Q: The target is an antitoxin of a type II RES/Xre toxin-antitoxin system from an unclassified Gemmatimonas, with this sequence: MTTIERTLAYLGGAKVLGKDVVSDLTLADAVTSGLPSRSLEAMLVRLHGGSIARKHVYQVVGSERTLQKKQKAKSRLSAAESDKLARLARVAAQAEDLIGDQARAHRWLGRPNRALDGKAPVELLGSDAGAMLVVQVLERIAHGVVG

The starting design is a 94-residue minibinder: MSRPRSREEVREDLARVRRELARAARYGERGLKPPVAFSASREGEDILIVDFLMANGVTVRITRRGDGSFRAELDRDDPDTKAQIKEALLNVIA

Where do they meet?

A: At the target's C-terminal end, where a hydrophobic patch including Ile99, Trp108 and Ile141 is bordered by arginines. The binder's helix 2 lies across the patch, its strand 4 pairs with the target's tail, and its helix 1 runs past the arginines. All structures and binding effects here are computed, not measured.

Q: After E87S, does the binder bind the target more or less avidly?

A: Far less avidly, the prediction says. Glu87, on the binder's helix 2, forms salt bridges with the target's Arg104 and Arg107. Serine still touches Arg104, but is short and uncharged, and the bridges disappear. The starting design remains the baseline.

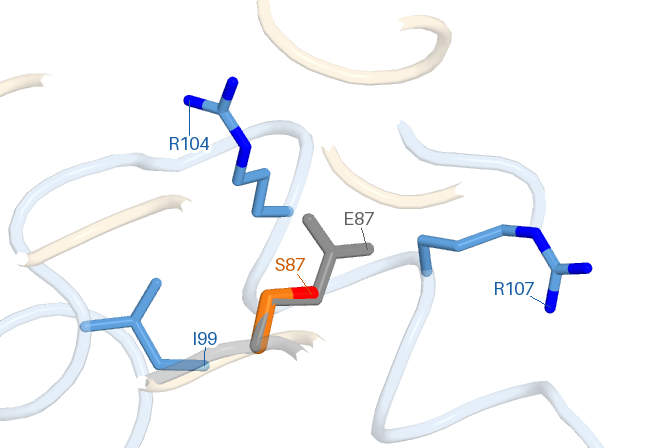
E87S near the target's Ile99, Arg104 and Arg107, with the old side chain gray, the new one orange and target residues blue. Throughout, dashed lines are the polar contacts of just the one model drawn; the text follows the consensus of the predictions, so the two can differ.

Q: Does A22V render the binder less effective at binding?

A: No, it is predicted to be about equally effective. Neither alanine nor valine at this helix 1 position keeps contact with the target, so the added bulk has nothing there to grip.

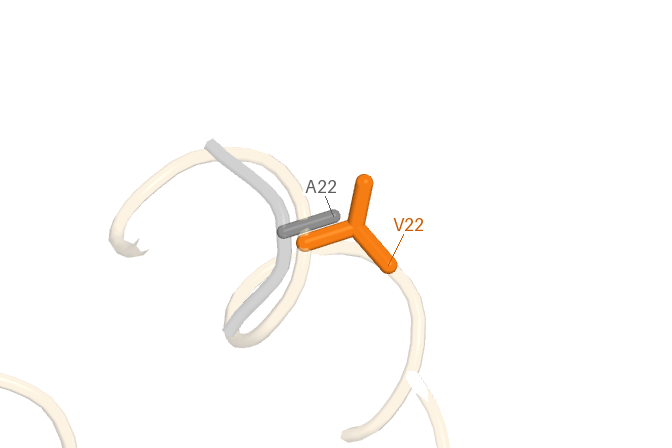
A22V, with no target residue close enough to draw.

Q: True or false: E73L would cost the binder some of its binding.

A: False; predicted binding is retained. Glu73, on strand 4, rests against the target's Val146, and leucine does likewise. The charge appears dispensable, though a more hydrophobic side chain brings no gain.

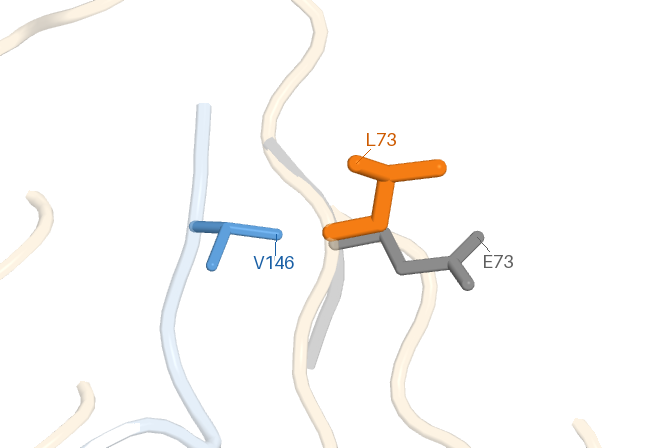
E73L beside the target's Val146.

Q: Is binding more or less avid after Y27W?

A: Apparently neither; modelled binding looks unchanged. Tyr27, on helix 1, lies against the target's Arg107, whereas tryptophan makes no lasting contact. That interaction probably contributes little.

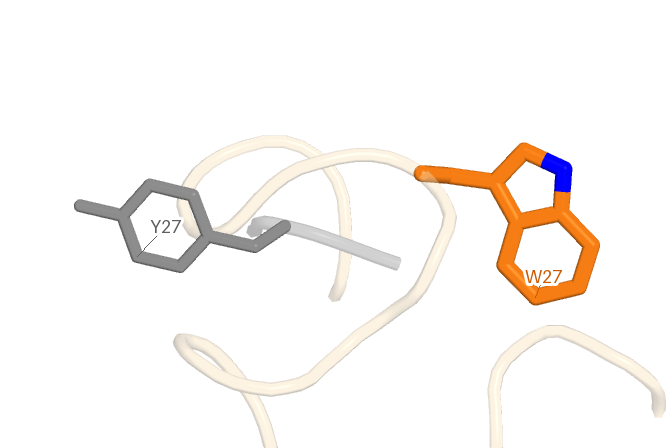
Y27W, with the old binder laid onto the new pose and no target residue close enough to draw.

Q: Does L90M make the binder less effective?

A: Yes, less effective in the prediction. Leu90, on helix 2, nestles among the target's Ile99, Trp108, Val137, Leu138 and Ile141. Methionine keeps most of these but loses Leu138. The binder's Gln84, Ile85 and Ile93 also lose contacts, while its Tyr27 and Phe70 gain some. Branched leucine may seat the helix better than flexible methionine.

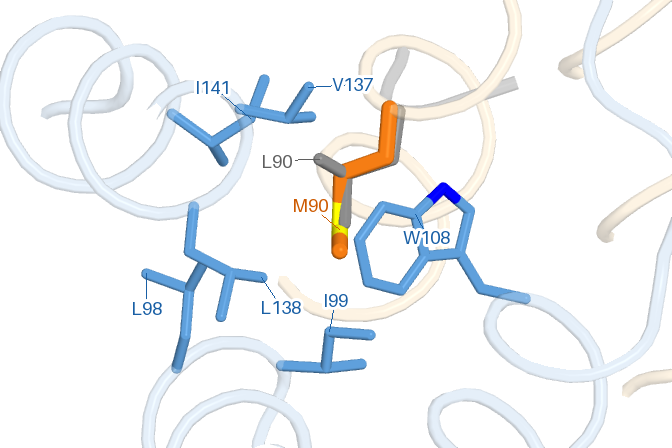
L90M among the target's Ile99, Trp108, Val137, Leu138 and Ile141.

Q: True or false: E87H would cost some binding.

A: True, predicted binding is lost, though less than with serine. Histidine leans on the target's Arg104 and Trp108, which may partly compensate, but glutamate's salt bridges are gone. The binder's Gln84 also loses touch with Arg104.

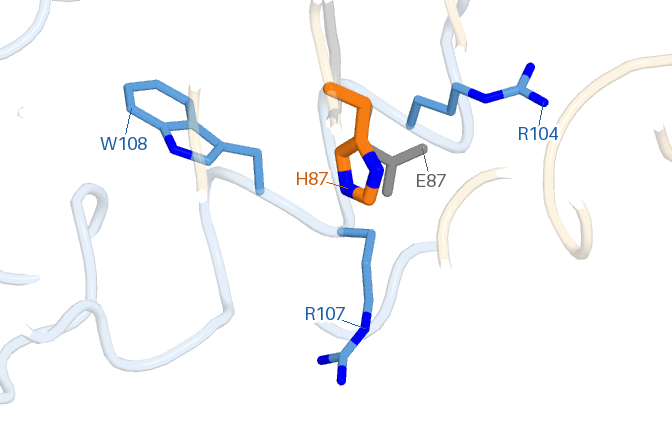
E87H with the target's Arg104, Arg107 and Trp108.

Q: After E87W, is binding more or less avid?

A: Much less avid, by prediction. The variant has no reliable bound arrangement, so its contacts cannot be read. A bulky neutral ring presumably cannot replace a carboxylate beside the target's arginines.

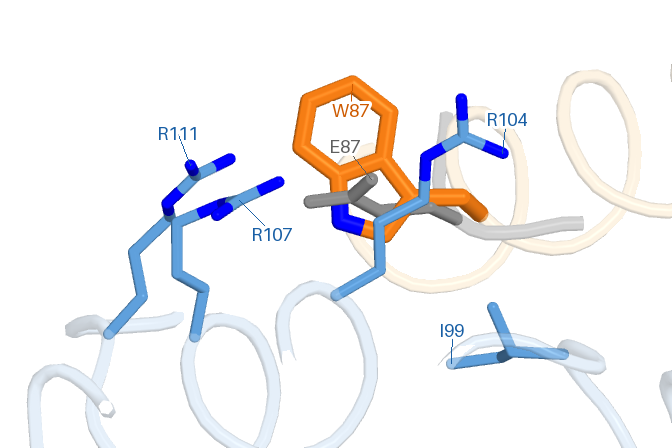
E87W near the target's Ile99, Arg104, Arg107 and Arg111.

Q: Does D77Q render the binder less effective?

A: No; its computed binding is about the same. Asp77, in a binder loop, only grazes the target's terminal Gly147. Glutamine gives up that touch and the charge, and neither seems to be missed.

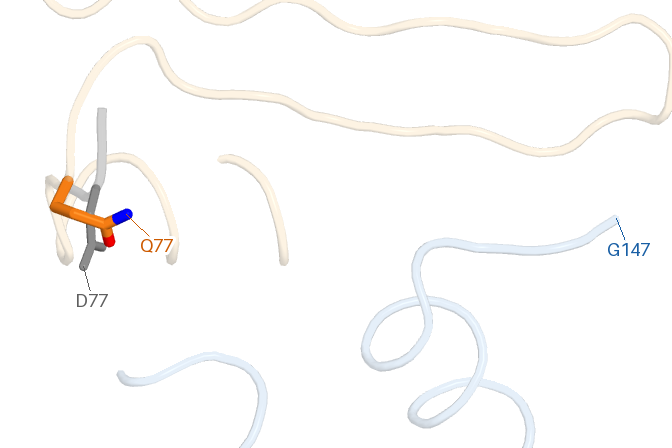
D77Q near the target's Gly147.

Q: True or false: E73Y would cost some binding.

A: False; binding is expected to hold. Tyrosine merely brushes the target's Val146, where glutamate rests against it. The neighbouring binder residues pair with the target through their backbones, which may explain this position's tolerance.

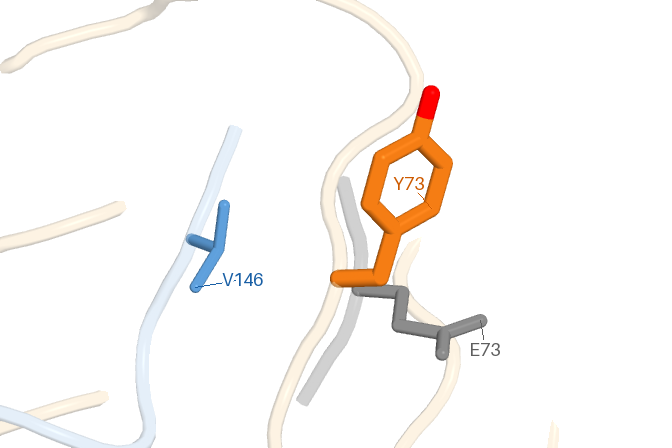
E73Y beside the target's Val146.

Q: Does the binder bind more or less avidly after D77E?

A: Neither, as modelled. The longer glutamate keeps the charge and makes fuller contact with the target's Gly147 than aspartate does, without evident benefit.

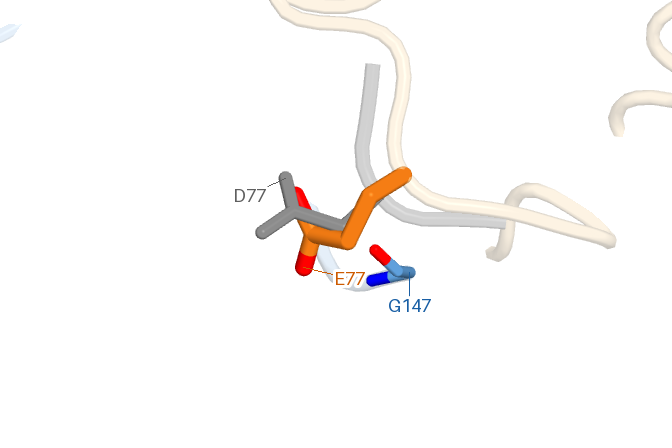
D77E near the target's Gly147.

Q: Does Y27D leave the binder less effective?

A: No, about equally effective in the prediction. Tyrosine's packing on the target's Arg107 gives way to a glancing contact with Arg107 and Arg111, with no salt bridge. The binder's Asp77 gains a backbone hydrogen bond with the target's Gly147. Simply placing an acid near arginines does not appear to be enough.

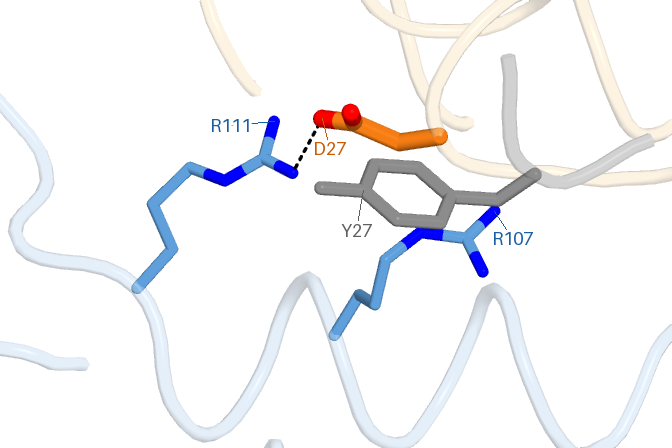
Y27D near the target's Arg107 and Arg111.

Q: True or false: A72R would cost some binding.

A: True, and the predicted loss is large. Ala72, on strand 4, makes backbone hydrogen bonds with the target's Gly144 and Val146 and sits against Val145. With arginine, no dependable placement emerges. Its long, charged side chain probably cannot fit where the backbones come so close.

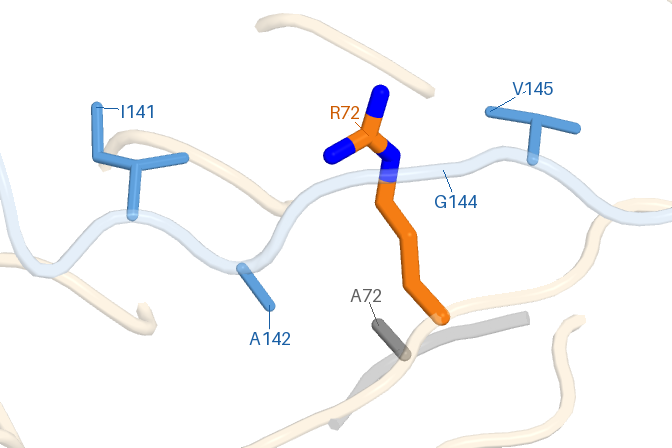
A72R with the target's Ile141, Ala142, Gly144 and Val145.

Q: After E87N, is binding more or less avid?

A: Far less avid, the modelling suggests, and how the variant docks is uncertain. Asparagine can form hydrogen bonds, but lacks the charge and reach that glutamate brings to the target's Arg104 and Arg107.

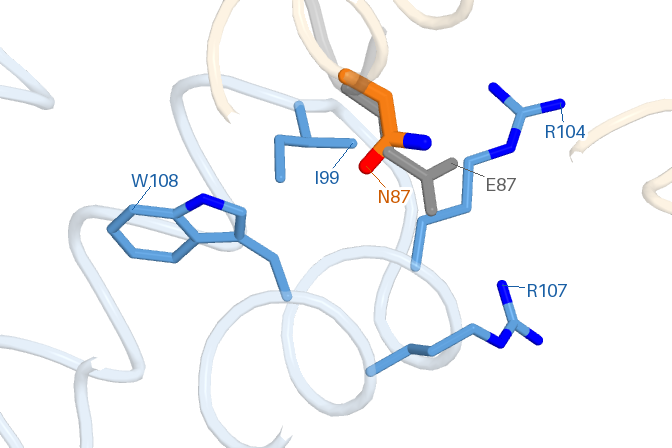
E87N near the target's Ile99, Arg104, Arg107 and Trp108.

Q: Does D77T render the binder less effective?

A: Yes, it is predicted to be much less effective. Threonine touches the target's Gly147 more fully than aspartate, and the binder's Tyr27 loses contact with the target's Arg107. Neither change explains so large a drop. Since glutamine and glutamate are tolerated, threonine's branching next to the backbone may disturb the loop.

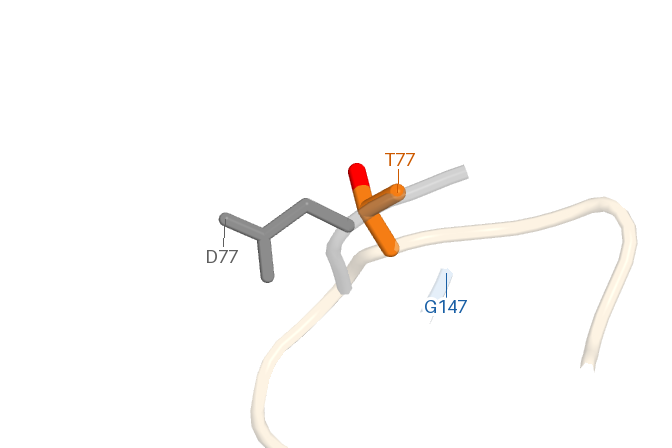
D77T near the target's Gly147.

Q: True or false: E87R would cost some binding.

A: True; much of the predicted binding is lost, and no trustworthy complex results. The mutation replaces the salt-bridge partner of the target's Arg104 and Arg107 with a positive charge, which they probably repel.

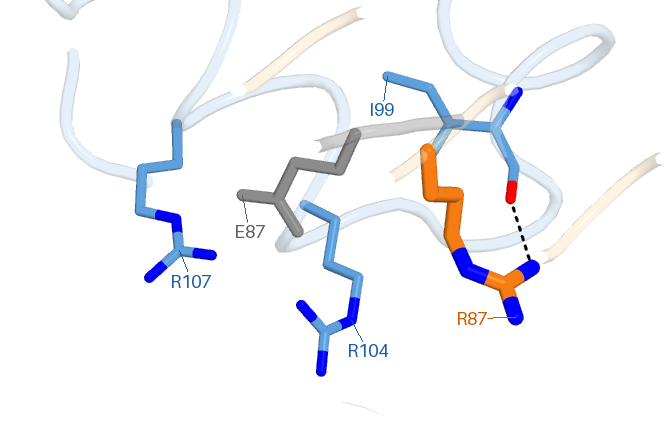
E87R near the target's Ile99, Arg104 and Arg107.

Q: Is binding more or less avid after G28W?

A: Far less avid, it seems from the prediction. Gly28, in the loop after helix 1, has no regular target contact, and tryptophan just skims the target's Arg111. The binder's Glu20 loses its salt bridge with Arg111, and its Arg16 and Arg23 shift relative to the target's arginines. Glycine may permit a turn that tryptophan cannot adopt.

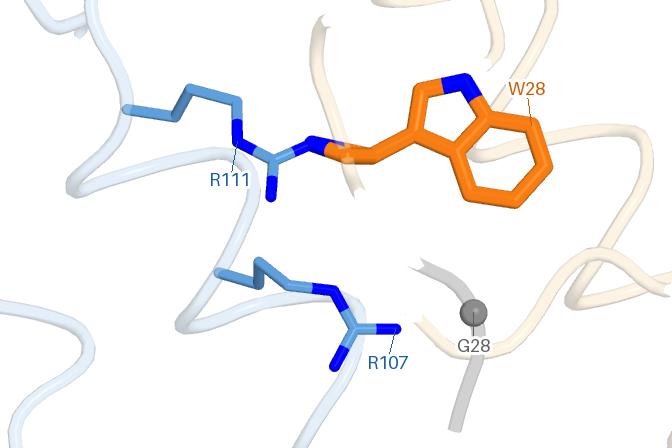
G28W near the target's Arg107 and Arg111, with the old binder laid onto the new pose.

Q: Does R18E render the binder less effective?

A: No, it is predicted to be more effective, and this variant becomes the baseline. Neither side chain at this helix 1 position holds a target contact, and the binder's Tyr27 leaves the target's Arg107, so contacts do not explain the gain. Reversing the charge may ease repulsion from the arginine-rich site, or stabilize the binder's own arginine-rich helix.

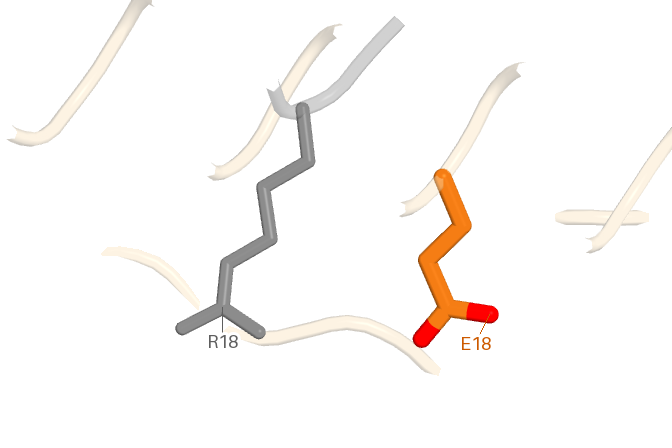
R18E, with the old binder laid onto the new pose and no target residue close enough to draw.

Q: True or false: adding R64Y to that baseline would cost some binding.

A: False; it gains predicted binding and is carried forward. Neither arginine nor tyrosine at this strand 3 position stays in contact with the target, so the cause is unclear. Shedding another positive charge may help, as may tyrosine's preference for strands.

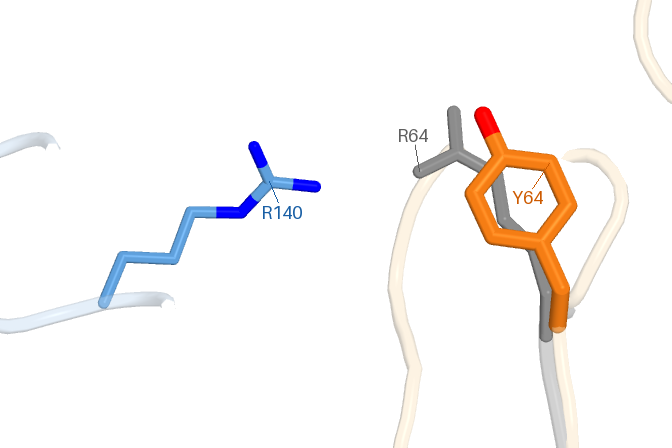
R64Y with the target's Arg140.

Q: Which design is best overall?

A: R18E+R64Y, with far better predicted binding than the start and a confidently modelled interface. Its sequence is: MSRPRSREEVREDLARVERELARAARYGERGLKPPVAFSASREGEDILIVDFLMANGVTVRITYRGDGSFRAELDRDDPDTKAQIKEALLNVIA

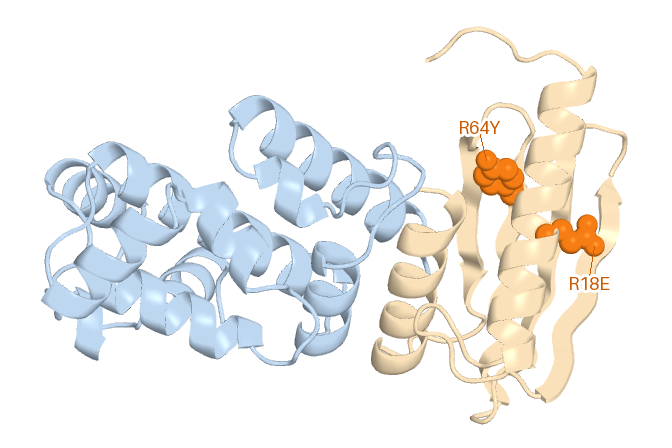
The final complex, with the target pale blue, the binder pale orange and the mutated side chains as orange spheres.

Q: What does this target want from a binder?

A: The predictions favor glutamate at binder position 87, paired with the target's Arg104 and Arg107; every replacement tried there fares worse. They favor leucine over methionine at 90, in the hydrophobic patch, and a small alanine at 72, where strand 4 pairs with the target's tail. In the final model, the binder's Phe70, Leu89 and Ile93 also cover the target's Ile141, and its Lys86 hydrogen-bonds to the backbone of the target's Leu98, though these positions are untested.

Binder positions 22, 27 and 73 accept the substitutions tried, without predicted gain. The modelling argues against arginine at 72, tryptophan in place of Gly28, and threonine at 77. Outside the direct contacts, it favors glutamate at 18 and tyrosine at 64, possibly because this arginine-lined site suits a less positive binder.